An aspartate on a strand, amid many lysines and arginines, marks this site on the UPF0235 protein ENG44_02970 from Desulfurococcales. The binder is an 82-residue minibinder. None of these designs has been made or tested; structures and binding effects alike are computed.

Target: MYSVCSYFYIILQHQFLWVQIMTEEYEEVLYKYITEGENYVDITIYVKPESNETRLVVESGELVFYTREPAEKGRANASLVHFLSKVLGLPISKIDIVHGVRSRVKRIRIYDAKLDQVLPKIAKAIAGQE

Starting design: EEEEEFEDEDYEELWELRREYIRLKREGASERRYRAIIRAFIRILKEEGDPEDARFYGYFFFNDNDEEFREFLELLEEEEEQ

Co-folded model of the target and the binder:
């Protein structure tokens, strides 16, 4: 005797476990790009402008930020800082580009932040776009 | 081999000014020093583009709250009247 409710419940539990596994895998990979300093967290991000969408992904061994904004007049940089502010729930003034302003590879510094605060939110943002 | 240029040189200076502003704000520097940096920021933007660019980037760089953004707009209007 089989119940549709029991089958549905098993599927939901399998999907929940899968999401947890994917999030944990992202967190493990992200340690390569997210490091903690004395009172800040740094993130290394590769930026691709003029995309059809704005999203953050792990691609070809890099943490990549796609933005619709062009790579001129600081628009791509502003888009990146705004995106991170929204994802982390932090004021824009806490987020700085400390290296690579004119480069595709950027080092972002998040002041007054800890790794255990930042890393899970970044991982969730990447996983939630799948 | 793959350090491609991404943004023009003038806007790199704006980001350096923003970095200095953030540093001074964390250290608790005087309001006069904050305002001096904001004025330098506005002058560079006025030389490179139109006033709407200045308001746009003021929103992204100095908008932690309504009072900071209002102060930016006041300084922007002062520079436009000069």

Substitutions are always in the binder, and each mutant is made from, and compared with, the current lead.

## Mutant 1

F6H+E9L+I22T changes a loop residue and two in helix 1. The starting design has no reliable placement on the target, so their contacts are unknown. The mutant's predicted interaction loses strength. It is also unplaced, leaving no contacts to explain why.

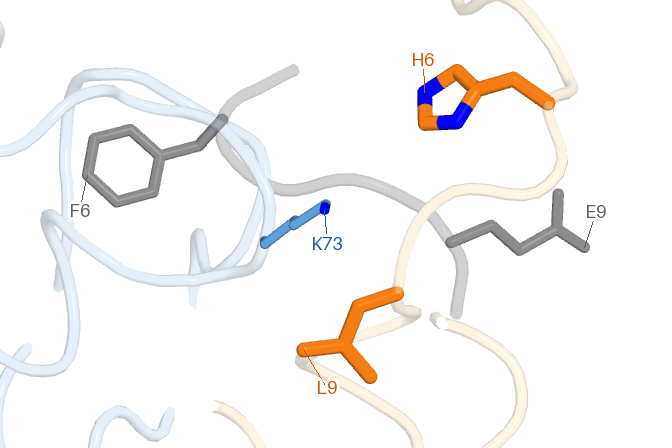
F6H and E9L near target Lys73, with the old binder overlaid on the new pose; old side chains are gray, new ones orange and target residues blue. The close-ups each come from a single predicted structure, whose polar contacts are dashed; the description keeps to bonds found in a majority of the models.

## Mutant 2

E12R+R18A reverses one charge on helix 1 and removes another, neither with known partners. Under these substitutions, predicted binding is worse. The placement stays uncertain, and so does the cause.

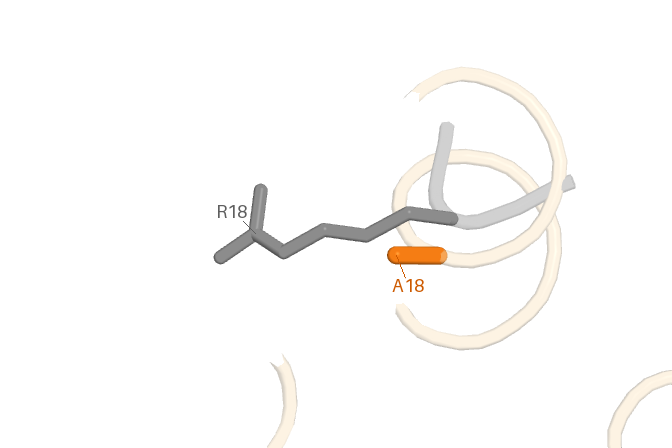
R18A, with the old binder overlaid on the new pose and no target residue close enough to draw.

## Mutant 3

D8N+F60Y neutralizes a loop aspartate and adds a hydroxyl in helix 3, again with no known contacts. Predicted binding improves, making this the current lead. A credible pose appears: Asn8 rests against target Glu72 and shares a backbone hydrogen bond with target Lys73, while Tyr60 meets target Ala78 and His82. Removing a charge beside Glu72 may help, but neither substitution is isolated.

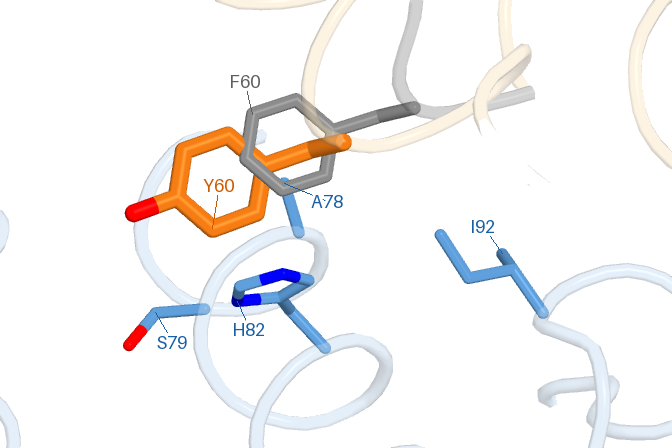
F60Y with target Ala78, Ser79, His82 and Ile92.

## Mutant 4

E3L+Y59D+F61Y replaces loop residue Glu3, which touches target Val105, and helix 3 residues Tyr59 and Phe61, which graze target His82 and contact target Ala78, respectively. The modelled interaction weakens. The pose becomes unreliable, perhaps because helix 3 tolerates added polarity poorly here.

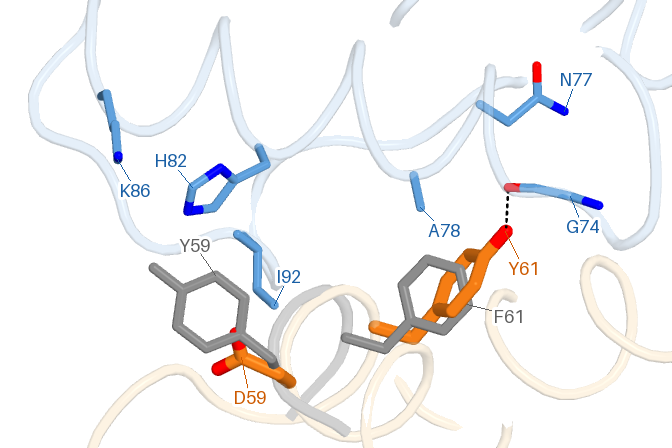
F61Y and Y59D with target Gly74, Asn77, Ala78, His82, Lys86 and Ile92.

## Mutant 5

E4A+K25E alters loop residue Glu4, whose backbone hydrogen-bonds to that of target Arg104, and Lys25 in helix 1, which brushes target Ser93. Binding is predicted to be worse, with no dependable pose. Alanine could make the same backbone bond, so the contacts offer little explanation.

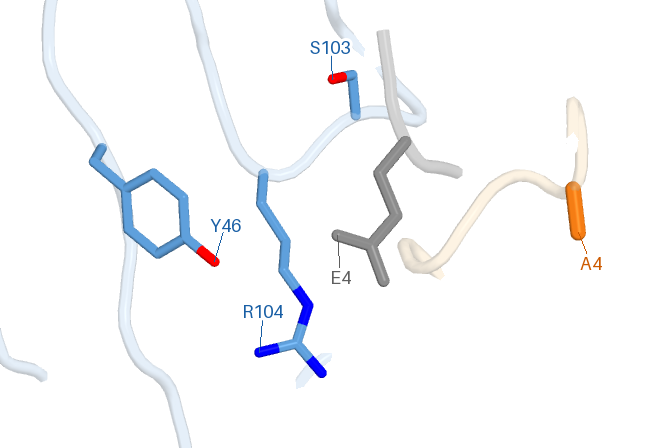
E4A overlaid on the earlier pose, with target Tyr46, Ser103 and Arg104.

## Mutant 6

N8V+I22M replaces Asn8, beside target Glu72 and Lys73, and Ile22, which lies against target Ser93, Asp96 and Tyr111. Predicted binding suffers, and the pose dissolves. Valine may constrain the loop, or flexible methionine may fit less snugly than isoleucine.

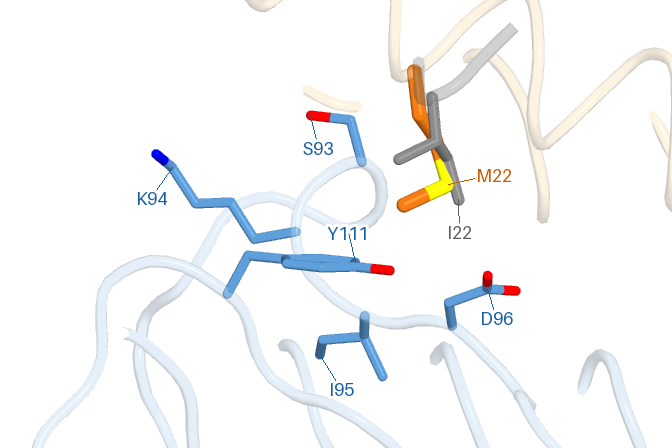
I22M with target Ser93, Lys94, Ile95, Asp96 and Tyr111.

## Mutant 7

R19S shortens a helix 1 arginine that forms a salt bridge with target Asp96 and hydrogen-bonds to the backbone of target Ile97. The predicted interaction gains strength, and this becomes the current lead. Ser19 hydrogen-bonds to Asp96, while Glu3 leaves target Val105. A small polar group may suit this spot by satisfying the aspartate without crowding the strand.

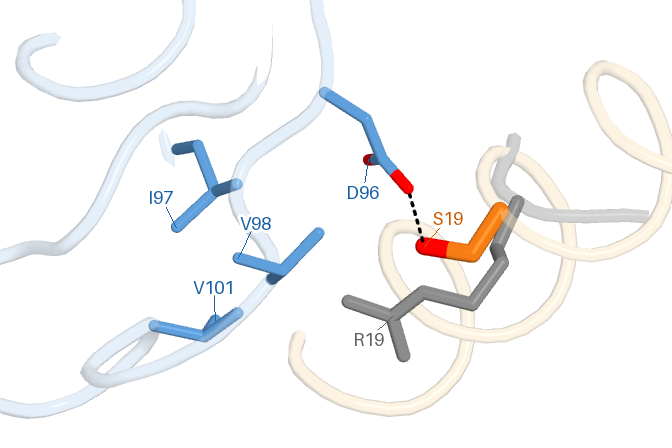
R19S with target Asp96, Ile97, Val98 and Val101.

## Mutant 8

N8E+Y11F changes Asn8, now only grazing target Arg102, and Tyr11 in helix 1, which leans on target Lys73. Predicted binding is essentially unaffected, so the current lead stays. Both replacements keep those contacts, and binder Tyr57 gains a hydrogen bond to the backbone of target Gly74. Opposing effects could be hidden in the pair.

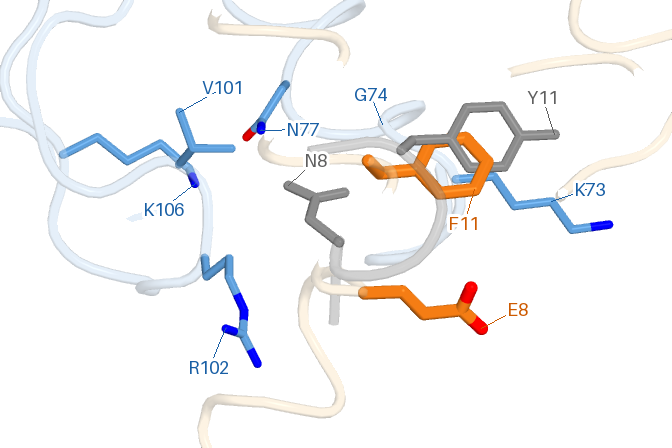
Y11F and N8E with target Lys73, Gly74, Asn77, Val101, Arg102 and Lys106.

## Mutant 9

E12A+D50T+Y60L replaces Glu12, salt-bridged to target Arg102; loop residue Asp50, which skims target Lys73; and Tyr60, against target Ala78 and His82. Computed binding improves, and all three carry forward.

Ala12 still touches Arg102, which now pairs with binder Glu16, and Thr50 has no lasting contact. Leu60 sits against target Ala78 and Ile92, a plausible nonpolar match. Ser19 gains a bond to the target's Ile97 backbone, though binder Glu4, Ile22 and Phe56 lose some packing. The credit cannot be divided.

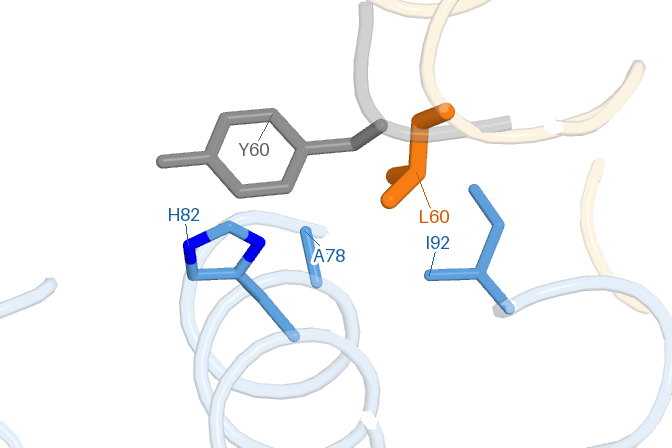
Y60L with target Ala78, His82 and Ile92.

## Mutant 10

E5I+R26Y+D53Y replaces loop residue Glu5, which brushes target Ala71, and two charged anchors. Arg26 in helix 1 touches target Tyr111 and pairs with Asp112, despite nearby Lys94. Asp53 in helix 3 bridges target Lys73 and Arg75. The interaction is predicted to lose strength.

Ile5 grazes target Arg102, Tyr26 contacts Tyr111 and hydrogen-bonds to Asp112, and Tyr53 lies against Lys73. These neutral contacts probably cannot replace the salt bridges.

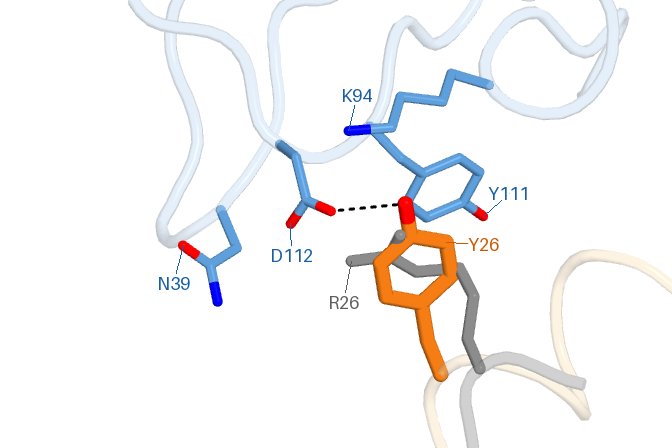
R26Y with target Asn39, Lys94, Tyr111 and Asp112.

## Mutant 11

Y11E+L60Y changes the ring against target Lys73 and the leucine against target Ala78 and Ile92. Under this pair, predicted binding is far worse.

Glu11 only skims target Lys73 and Gly74, and Tyr60 trades Ile92 for His82. Binder Glu7, Glu16 and Ser19 lose polar contacts, although Glu4 and Phe56 regain partners. Lys73 may prefer a ring along its hydrocarbon stem to an opposite charge here, but the reversion at 60 could also contribute.

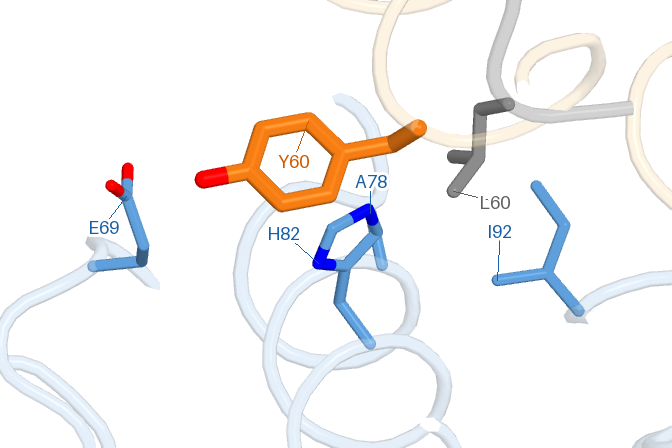
L60Y with target Glu69, Ala78, His82 and Ile92.

## Mutant 12

Y11F alone removes the hydroxyl from the ring against target Lys73. Predicted binding improves, giving a new current lead. Phe11 keeps that contact, and binder Phe56 settles against target Arg75. The ring appears to be what counts. The same substitution brought no gain in mutant 8, so N8E or the different background may have masked it.

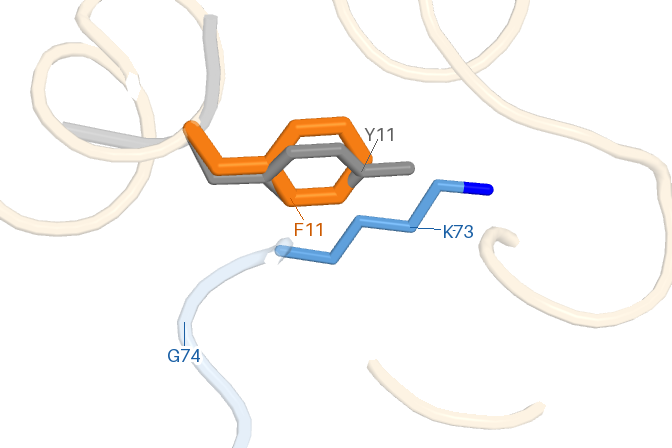
Y11F with target Lys73 and Gly74.

## Mutant 13

E27A+F41I changes residues in helices 1 and 2 that have no persistent target contact. The modelled interaction gains strength, and both carry forward. Neither new residue engages the target, and Ser19 loses its bond to the target's Ile97 backbone, so the contacts do not explain the gain.

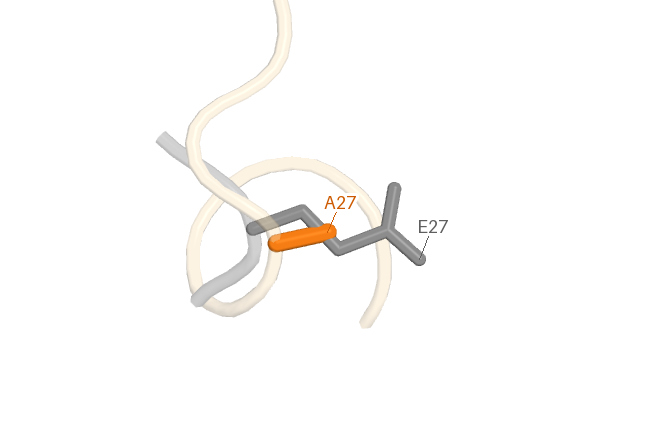
E27A, with no target residue close enough to draw.

## Mutant 14

W15T shrinks a helix 1 tryptophan that spans target Asn77, Ala78, Val81, Ile97 and Val101. Binding is predicted to be far worse, and no reliable pose remains. Threonine is probably much too small to cover this largely nonpolar patch between the target's helix and strand.

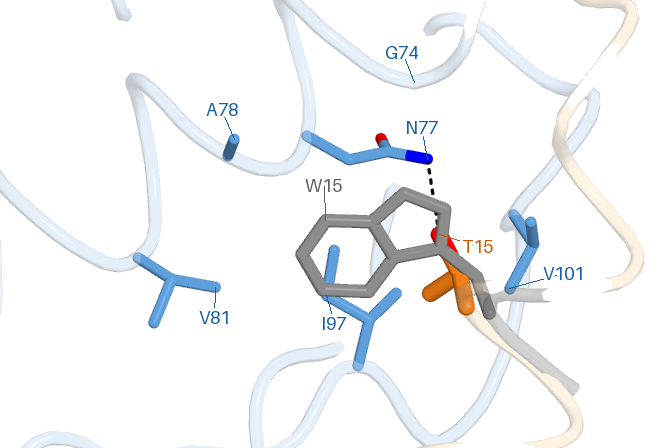
W15T with target Gly74, Asn77, Ala78, Val81, Ile97 and Val101.

## Mutant 15

F11Y+R23N+D53H changes Phe11, against target Lys73; Arg23 in helix 1, which grazes target Tyr111; and Asp53, paired with target Lys73 and Arg75. Predicted binding suffers.

Tyr11 and His53 touch Lys73, and Asn23 hydrogen-bonds to Tyr111. However, the salt bridges at 53 vanish, along with binder Glu9's bridge to target Arg102 and Phe56's contact with Arg75. The lost charge and restored hydroxyl are both plausible causes, consistent with mutants 10 and 12.

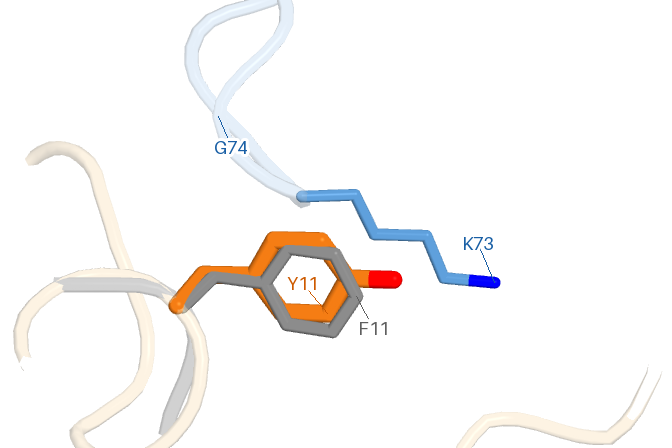
F11Y with target Lys73 and Gly74.

## Mutant 16

E7Q+N8E moves a negative charge along the loop. Glu7 touches target Gly74 and hydrogen-bonds to Asn77, while Asn8 now has no stable partner. The predicted interaction keeps about the same strength, and the current lead stays.

Gln7 just reaches target Ala71. Glu8 and binder Glu3 meet target Arg102 and Arg104, respectively, while Glu9 loses its Arg102 bridge and Glu16 leaves target Val101. Gains and losses may cancel.

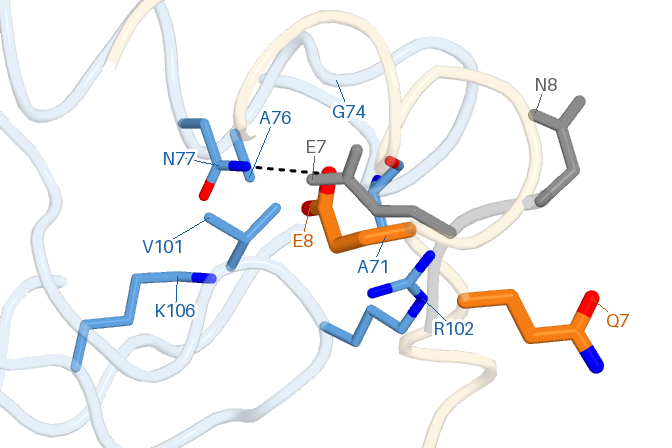
E7Q and N8E with target Ala71, Gly74, Ala76, Asn77, Val101, Arg102 and Lys106.

## Mutant 17

E48Y replaces a helix 2 glutamate with no regular target contact. Predicted binding is essentially unaffected, and the substitution is not kept. Tyr48 also stays clear of the target, which likely explains the indifference.

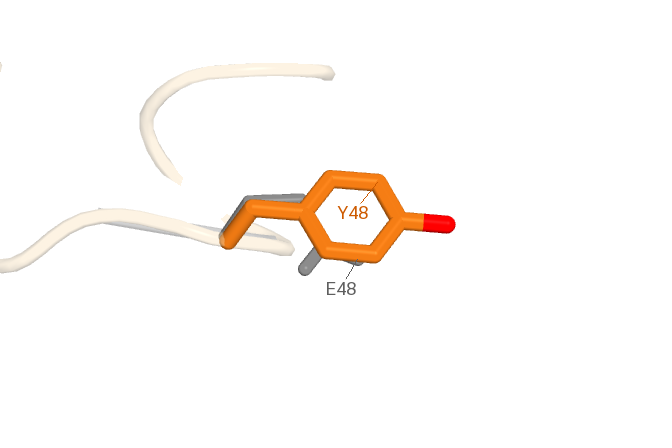
E48Y, with no target residue close enough to draw.

## What the target favors

The best design is mutant 13, carrying D8N+Y11F+E12A+R19S+E27A+F41I+D50T+F60L. Its predicted binding is far better than that of the start, and its modelled interface is confident.

Final design: EEEEEFENEDFAELWELRSEYIRLKRAGASERRYRAIIRAIIRILKEEGTPEDARFYGYLFFNDNDEEFREFLELLEEEEEQ

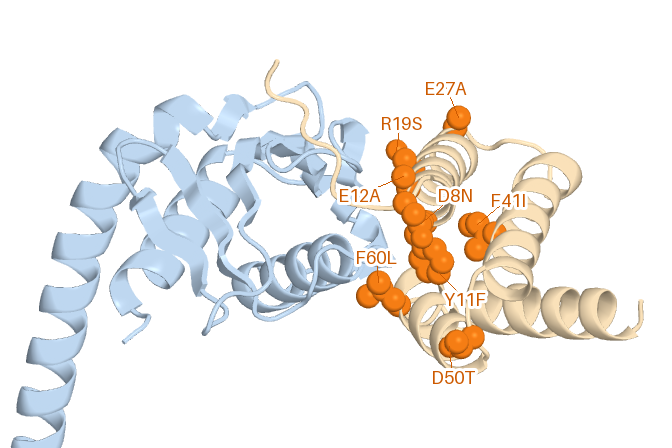
The final complex, with the target pale blue, the binder pale orange and side chains that differ from the start as orange spheres.

The predictions favor a helix 1 anchored by Trp15 on the target's nonpolar patch around Ala78, Val81 and Ile97. Single substitutions also favor phenylalanine over tyrosine at binder position 11, against target Lys73, and serine over arginine at 19, beside target Asp96. Combined substitutions suggest, less firmly, leucine at 60 against target Ala78 and Ile92, isoleucine at 22 against target Tyr111, and complementary charges: Asp53 for target Lys73 and Arg75, and Arg26 for target Asp112.

Other modelled contacts complete the interface, though none is tested in isolation. Binder Arg18 pairs with target Asp96 and bonds to the nearby backbone, while binder Glu9 and Glu16 pair with target Arg102. Binder Phe6 and Phe56 add aromatic packing, and Tyr57 and Asp64 bond to the target's backbone.

The predictions argue most clearly against shrinking Trp15. They also discourage glutamate at 11 combined with tyrosine at 60 and, more tentatively, trading the charges at 26 and 53 for neutral rings.